# Editing an antibody against a Comamonadaceae acylphosphatase

The surface this antibody Fv covers on Comamonadaceae acylphosphatase is mostly helical, with nonpolar side chains set among glutamines and acidic residues, and a strand at one edge. Every structure and every verdict on binding here comes from computation, not experiment.

Target sequence: MDQRDETALQTRLVRVRGRVQGVGYRYACVQQARALGITGWVRNRADDSVEAMLQGNPIQLASMCQWMEHDVPAARVERIDVDEVRPPPPRLDRFEQRPSE

Starting antibody: VH: EVQLVQSGAEVKKPGASVKVSCKASGYEFKLFWIHWVRQAPGQGLEWIGGILPVMGTTKYRQKFQGRVTMTADTSTSTVYMELSSLRSEDTAVYYCARPHLDPKSLRITNAFAVWGQGTLVTVSS VL: DVQVTQSPSSLSASVGDRVTITCRSSQSLLSVFGYDLLSWYLHKPGKAPQLLIYEASSRASGVPDRFSGSGSGTDFTLTISSLQPEDFATYYCMQYYKVPFTFGQGTKVEIK

Modelled complex:
Amino acid sequence: MDQRDETALQTRLVRVRGRVQGVGYRYACVQQARALGITGWVRNRADDSVEAMLQGNPIQLASMCQWMEHDVPAARVERIDVDEVRPPPPRLDRFEQRPSE
Amino acid sequence: EVQLVQSGAEVKKPGASVKVSCKASGYEFKLFWIHWVRQAPGQGLEWIGGILPVMGTTKYRQKFQGRVTMTADTSTSTVYMELSSLRSEDTAVYYCARPHLDPKSLRITNAFAVWGQGTLVTVSS
Amino acid sequence: DVQVTQSPSSLSASVGDRVTITCRSSQSLLSVFGYDLLSWYLHKPGKAPQLLIYEASSRASGVPDRFSGSGSGTDFTLTISSLQPEDFATYYCMQYYKVPFTFGQGTKVEIK
Repeated sequence: MDQRDETALQTRLVRVRGRVQGVGYRYACVQQARALGITGWVRNRADDSVEAMLQGNPIQLASMCQWMEHDVPAARVERIDVDEVRPPPPRLDRFEQRPSE
Repeated sequence: EVQLVQSGAEVKKPGASVKVSCKASGYEFKLFWIHWVRQAPGQGLEWIGGILPVMGTTKYRQKFQGRVTMTADTSTSTVYMELSSLRSEDTAVYYCARPHLDPKSLRITNAFAVWGQGTLVTVSS
Repeated sequence: DVQVTQSPSSLSASVGDRVTITCRSSQSLLSVFGYDLLSWYLHKPGKAPQLLIYEASSRASGVPDRFSGSGSGTDFTLTISSLQPEDFATYYCMQYYKVPFTFGQGTKVEIK
């Protein structure tokens, strides 16, 4: 059994590097994640990266990750690191910006 | 299982408009871009544009900007492409297509893995 | 816009032949994530295009292993190791590095 369940809820931790702060990246992520039915959060990091926790089914998360990599206006993504969080944290009620760290 | 089924062939006069539908099934419609590609007789493939249904975001090739409108109806899982001010050179087979999803890694890429059957649009007087 | 140019425009071959088609891009298609954003399609009259290769070298599901893609950056190759009767078709490369997505002009593979 090495096929993933397309309906199983997952959590991914995403770190995006490049020209991604100060260009509306987090605002765009909030709008897109909410439209896709993803819960979690996004924040700036002190190392100039953007970090996001994404909760949803694998297809929702694939759609969001593709969009974060390619489709955010004004951003220039140079690196994206995606890790599955196991065990998954409790599902949040919404997707929101969090304070920078 | 994943399918894109398009509306039937159309015959139009120059100056008219055509609206081609593409009904999706077997996957979560709003999560994937749908792209449109055409082939005129004796010509190669030409990308027209695409739409991401969840927010209705569109991208169009510049030469079609102002003449093409793409819309999505999430309640029927259907995308529409409308092309106005038709000319004889718009005679083509029009395809809708969906990006590739790797079933193991669950990554989406913009290679077009799923295609509709095509819709012939003929523009003649 | 990014342009891709195929060579040759057409070729004649026999069943069993090795066929090589090239695609050259006006700029590098290598993303910062290490993927070359180029795909290859087979197209026959009256049918929808069929994806053969994505990310320059990855074979799509159900595509026979006689099809392979290679290359990186600006220069890409589709190879058919032993041509079969069903392989007589027109082949297209497409770049998806940036919009607008663009196809090569096509390579028609005909029976000799």

Numbering is sequential along each chain. Antibody residues are marked heavy or light, and all others belong to the target.

At the start, heavy L31, F32 and L101 gather around target I59, while heavy V54 and M55 cover the helix bearing target A35. Heavy I108 lies across target A62, S63 and Q66, and heavy W33 and K59 meet target D71. Light F33 reaches target E69 and I80.

## Heavy E28D, heavy T109S and light L37K

Are these edits a predicted gain, loss or wash? A wash, so the starting design stays.

Neither acid at heavy 28, in CDR-H1, holds a steady contact, and heavy 109, in CDR-H3, only grazes target Q66 either way. In CDR-L1, light K37 brushes target E69 as well as H70, apparently too lightly for the opposite charges to matter.

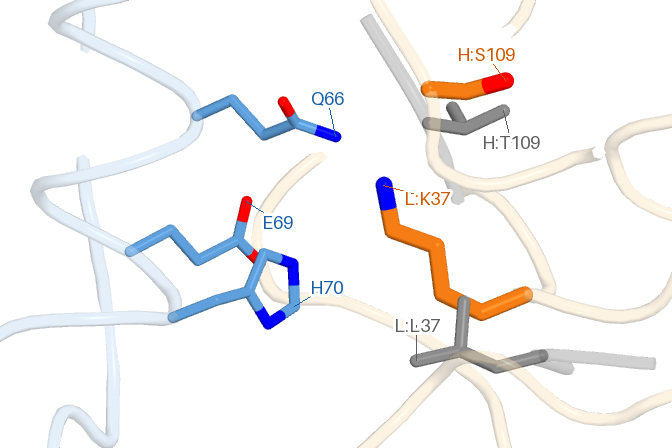
Light L37K and heavy T109S, with old side chains in gray, new ones in orange, and target Q66, E69 and H70 in blue. These views use one predicted model apiece and draw its polar contacts as dashes; only those that persist from model to model count as bonds in the text.

## Heavy L31A and heavy L106W

Does this variant enhance predicted binding? Yes, greatly, and it becomes the best design so far.

In CDR-H3, heavy L106 rests only on target P58, whereas the broad tryptophan ring also covers E6 and I59. In CDR-H1, heavy A31 gives up leucine's contact with I59 but keeps its backbone hydrogen bond to S63. Either edit could contribute.

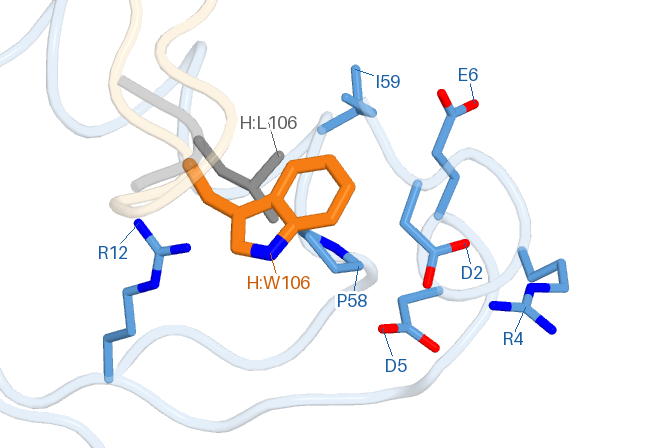
Heavy L106W among target residues including E6, P58 and I59.

## Heavy V54Y and light F33Y

Do these two tyrosines hurt modelled binding? Yes, badly, and neither is kept.

Beforehand, heavy V54 in CDR-H2 sits against target A35 and L36, and light F33 in CDR-L1 against target E69, R79 and I80. The variant cannot be placed reliably. A ring might crowd the valine's site, but there are no new contacts to confirm this.

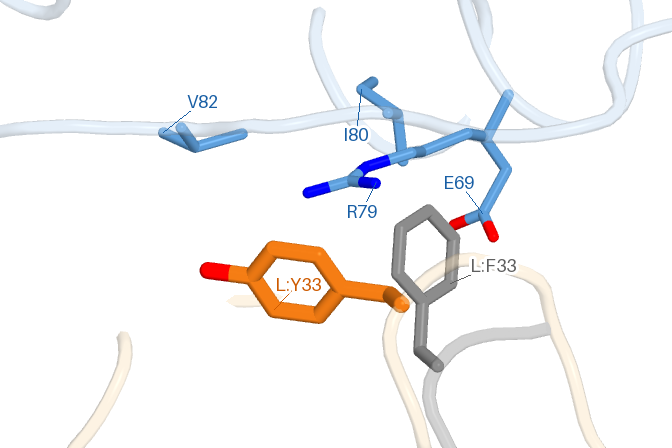
Light F33Y with target E69, R79, I80 and V82.

## Heavy W33M and heavy I108L

What is the prediction for this pair: gain, loss or wash? A large loss, so both are dropped.

The edits remove the CDR-H1 tryptophan that hydrogen-bonds to target D71 and reshape the CDR-H3 side chain covering A62, S63 and Q66. Methionine lacks the ring's hydrogen-bond donor, but with no trustworthy structure the cause stays open.

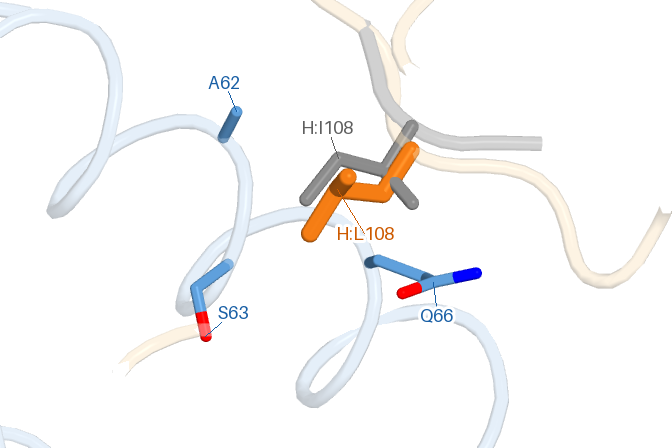
Heavy I108L with target A62, S63 and Q66.

## Heavy W33F, heavy S105E and heavy I108P

Does this trio enhance computed binding? No, it sharply reduces it and is discarded.

Again the complex is too uncertain to read. Heavy F33 cannot donate tryptophan's hydrogen bond to target D71, and heavy P108 constrains the backbone where isoleucine meets the helix. Heavy E105 adds charge at a CDR-H3 position that had no lasting contact.

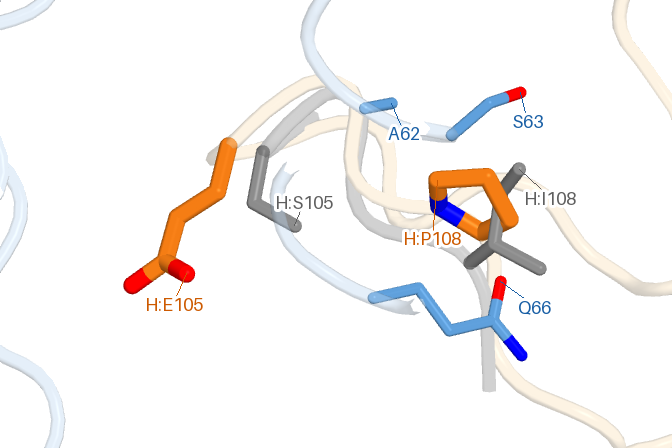
Heavy I108P and S105E with target A62, S63 and Q66.

## Heavy F32A and light F33Y

Do these edits hurt predicted binding? No, it is essentially unchanged, and the best design so far stands.

Light Y33 keeps the ring's contacts and adds hydrogen bonds to target E69 and the I80 backbone. Heavy A32, in CDR-H1, lets go of I59. Elsewhere, heavy E28 gains hydrogen bonds to N57 and Q60, while heavy W33 loses D71 and heavy M55 loses Q31. These changes may cancel. Tolerance of light F33Y here casts suspicion on its earlier partner, heavy V54Y.

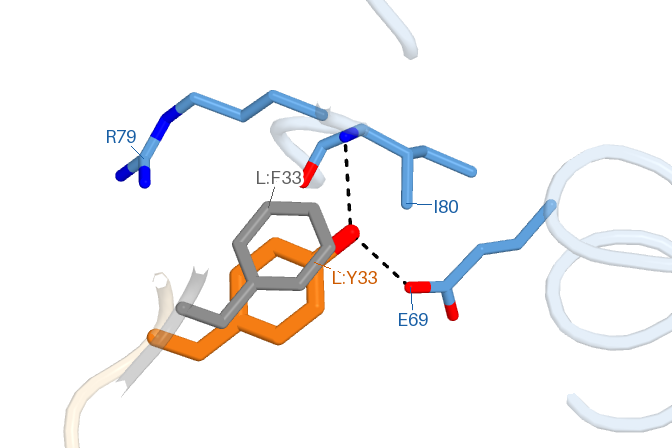
Light F33Y with target E69, R79 and I80.

## Heavy E28Q, heavy I108M and light F33R

Should we expect a gain, a loss or a wash? The prediction is a gain, and all three carry forward.

Heavy Q28 stays against target I59 and adds a hydrogen bond to N57, a natural partner for another amide. Flexible heavy M108 covers the same residues as isoleucine. Light R33 trades target R79 for V82, while light V32 settles onto V77 and R79. No single edit can be credited.

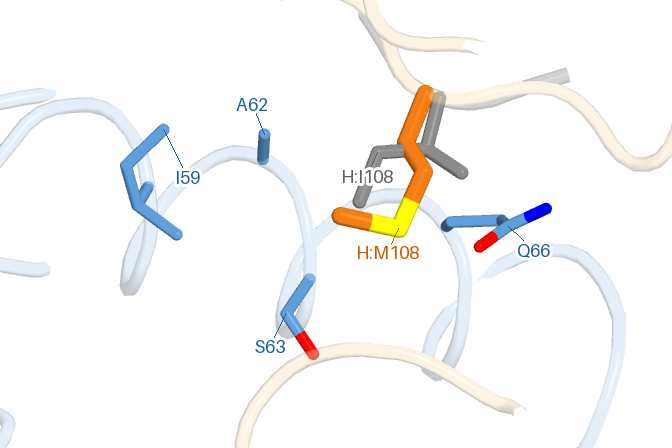
Heavy I108M with target I59, A62, S63 and Q66.

## Heavy M55Y, heavy P103W and light L37H

Do these aromatic replacements enhance modelled binding? No, they greatly weaken it, and none stays.

In CDR-H2, heavy Y55 loses target Q32 but hydrogen-bonds to the Q31 backbone. In CDR-H3, heavy W103 reaches target M1 and D2, where proline only skims R4. Light 37 still brushes H70, and light V32 loses V77. These contacts do not explain so large a drop.

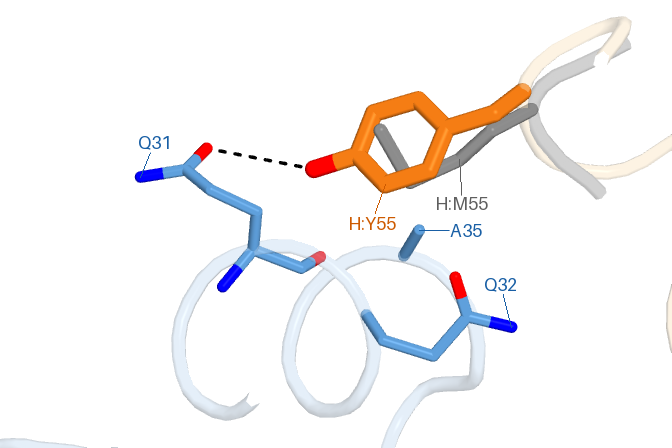
Heavy M55Y with target Q31, Q32 and A35.

## Heavy W106L and heavy T109Q

Does this pair hurt computed binding? Yes, severely, so it is set aside.

Heavy W106 spans target R4, E6, P58 and I59, while leucine reaches only P58. Heavy 109 remains at the fringe of Q66. Losing the ring's broad surface is the likelier cause, although the edits are not separated.

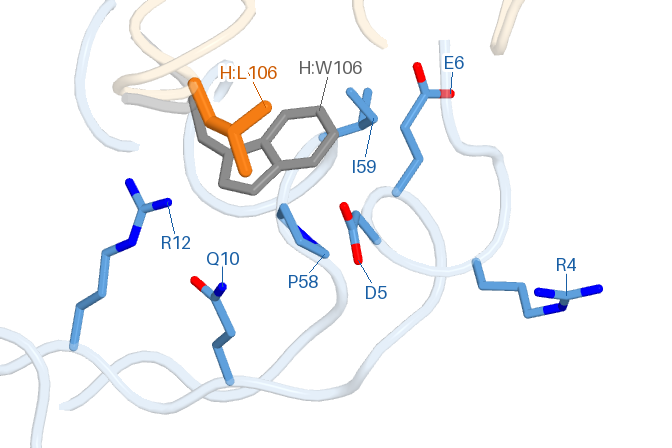
Heavy W106L among target residues including R4, E6, P58 and I59.

## Heavy Q28K and light V32H

A quick check on these two: gain, loss or wash? A predicted loss, and neither is retained.

Heavy K28 still touches target I59 but lacks the hydrogen bond to N57. In CDR-L1, light V32 nestles among target E69, V77, E78 and R79. Histidine keeps only R79 and bonds to the I80 backbone, while neighbouring light R33 loses its packing. A new bond from heavy K59 to the H70 backbone apparently does not compensate.

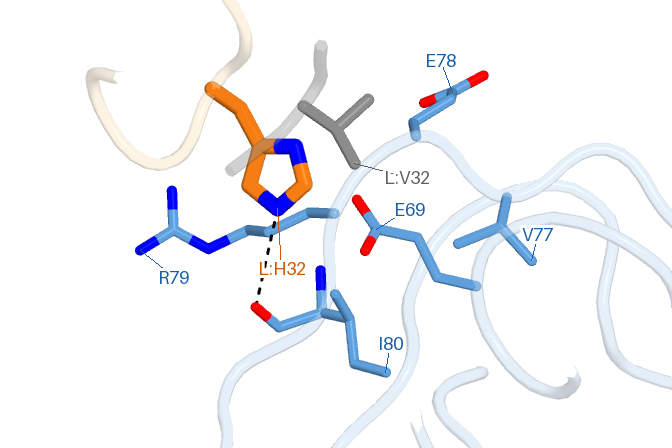
Light V32H with target E69 and V77 through I80.

## Heavy W33Y, heavy M55N and heavy N110H

Does this combination enhance predicted binding? No, it reduces it steeply and is dropped.

Heavy Y33 preserves the hydrogen bond to target D71, and heavy H110, in CDR-H3, turns a faint contact with Q66 into packing and a hydrogen bond. Heavy N55 bonds to Q32 but surrenders methionine's coverage of Q31, Q32 and A35. Contacts with target R4, V77 and V82 also go, so lost packing may outweigh the polar gains.

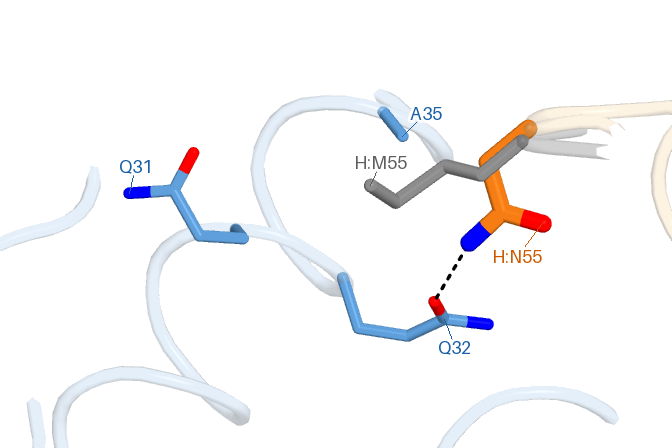
Heavy M55N with target Q31, Q32 and A35.

## Heavy A31N and light V32R

Do these larger side chains hurt modelled binding? Yes, by a wide margin, and the best design so far holds.

Heavy N31 keeps its backbone bond and now presses against target I59 and S63. Light R32 retains only E78 from valine's site, bonding to its backbone. Polar contacts appear elsewhere, including a salt bridge from light R33 to E69, but heavy Q28 loses N57. Both edited sites may prefer something compact.

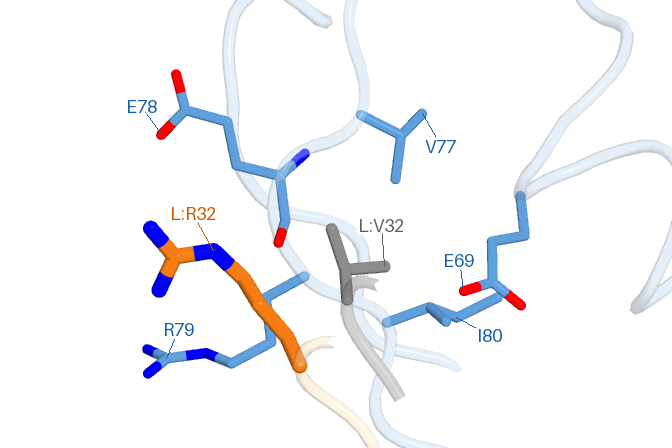
Light V32R with target E69 and V77 through I80.

## Heavy P103V and light R33S

Do these edits compute as a gain, a loss or a wash? A gain, and both join the best design so far.

Heavy V103 makes a backbone hydrogen bond to target R4, which proline hardly reaches. Heavy W106 adds a backbone bond to R12 and heavy L101 meets I59, perhaps because the loop is freer without proline. Light S33 exchanges arginine's contacts with E69, I80 and V82 for a hydrogen bond to E69, whose carboxylate suits a hydroxyl. Either edit may be responsible.

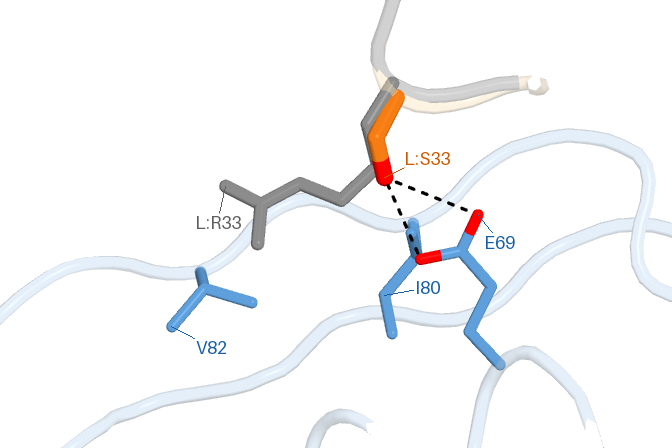
Light R33S with target E69, I80 and V82.

## Heavy M55T and heavy K104E

Does this variant enhance computed binding? No, it is about the same, so neither edit is adopted.

The shorter heavy T55 only skims target Q32 and A35, where methionine lies against Q31 and A35. Heavy E104, in CDR-H3, loses lysine's faint contact with R4, and heavy W33 loses its bond to D71. These contacts seem dispensable here, unless the edits offset each other.

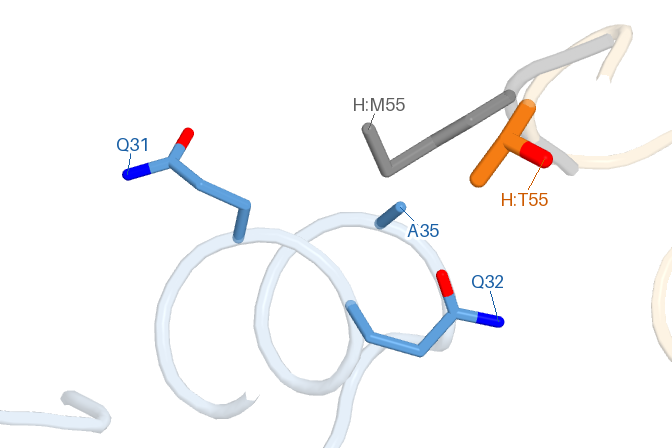
Heavy M55T with target Q31, Q32 and A35.

## Heavy Q28R and heavy V103I

Does this pair hurt predicted binding? Yes, and it is left behind.

Like lysine earlier, heavy R28 keeps target I59 but forfeits the bond to N57. Heavy I103 loses the backbone bond to R4, and heavy L101 leaves I59. Either missing hydrogen bond could matter.

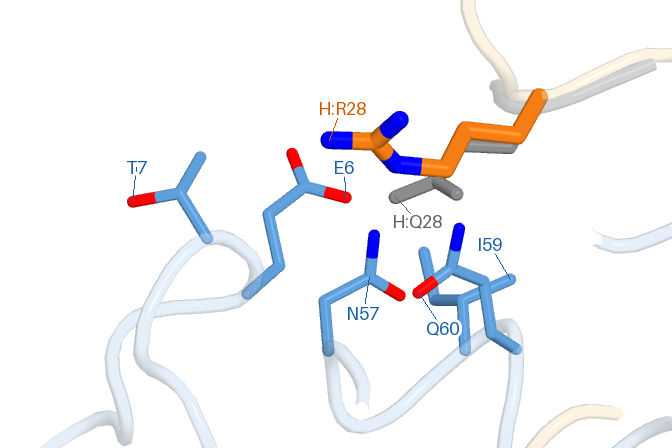
Heavy Q28R among target residues including N57, I59 and Q60.

## Heavy A31T and light V32I

Gain, loss or wash for these edits? A large predicted loss, so neither carries forward.

Light I32 touches the same residues as valine. Heavy T31 keeps the backbone bond to target S63 and newly meets L36. Its branched side chain may crowd the site, though the contacts alone do not account for the drop.

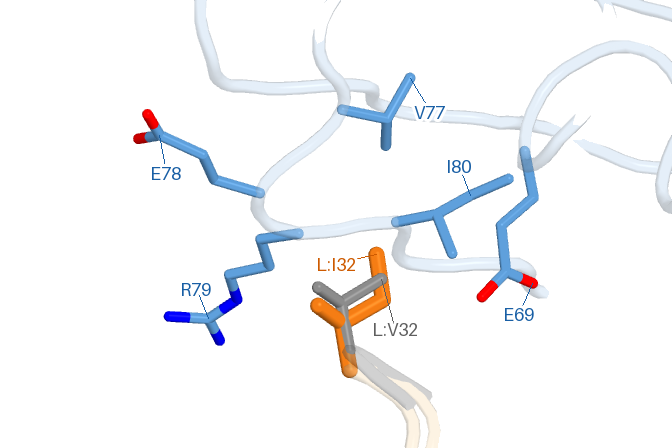
Light V32I with target E69 and V77 through I80.

## Heavy A31V and heavy M108L

Do these nonpolar swaps enhance modelled binding? No, they reduce it greatly and are discarded.

Heavy L108 retains methionine's contacts with target A62, S63 and Q66. Heavy V31, like threonine, keeps the S63 bond and reaches L36. The repetition suggests that heavy 31 has little room, although leucine at heavy 108 also features in an earlier large loss.

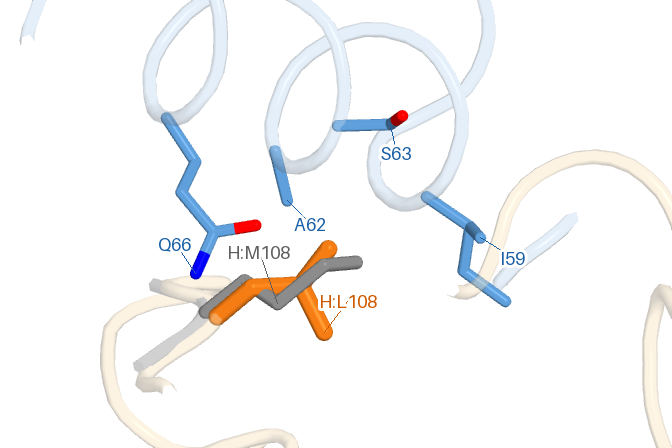
Heavy M108L with target I59, A62, S63 and Q66.

## Heavy N110S and light S33D

Do these edits hurt computed binding? Yes, and neither is kept.

Light D33 touches target I80 but replaces serine's hydrogen bond to E69 with a nearby negative charge, making repulsion a plausible cause. Heavy S110 bonds to Q66, which asparagine only grazes, while heavy L101 loses I59.

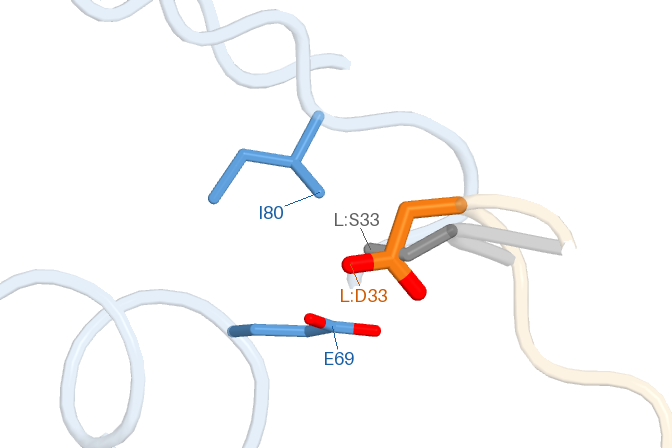
Light S33D with target E69 and I80.

## The resulting design and what the target favors

The overall best design comes from the heavy P103V and light R33S trial and is predicted to bind far better than the start, with a confidently modelled interface. It carries heavy E28Q, L31A, P103V, L106W and I108M, plus light F33S.

Final antibody: VH: EVQLVQSGAEVKKPGASVKVSCKASGYQFKAFWIHWVRQAPGQGLEWIGGILPVMGTTKYRQKFQGRVTMTADTSTSTVYMELSSLRSEDTAVYYCARPHLDVKSWRMTNAFAVWGQGTLVTVSS VL: DVQVTQSPSSLSASVGDRVTITCRSSQSLLSVSGYDLLSWYLHKPGKAPQLLIYEASSRASGVPDRFSGSGSGTDFTLTISSLQPEDFATYYCMQYYKVPFTFGQGTKVEIK

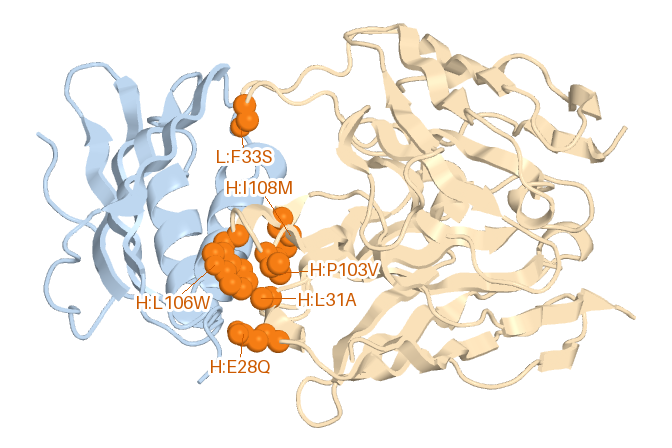
The whole final complex, with the target pale blue, the antibody pale orange and side chains that differ from the start as orange spheres.

Because edits always come in groups, preferences at single positions are inferences. In CDR-H3, the predictions favor a broad aromatic at heavy 106 over target E6, P58 and I59, and methionine or isoleucine at heavy 108 along A62, S63 and Q66. They favor valine at heavy 103, with its backbone bonded to target R4.

In CDR-H1, they favor a neutral amide at heavy 28 for target N57 and a small alanine at heavy 31 beside S63. Heavy V54 supplies compact nonpolar contact with target A35 and L36, while heavy W33 and K59 offer target D71 a hydrogen-bond donor and a positive charge. In CDR-L1, they favor valine at light 32 against target V77 through R79, and a small hydroxyl at light 33 for E69.

The predictions argue against enlarging heavy 31, heavy 54 or light 32, shrinking heavy 106, placing a positive charge at heavy 28, or setting an acid beside target E69. They give little reason to trade a snug fit for extra hydrogen bonds.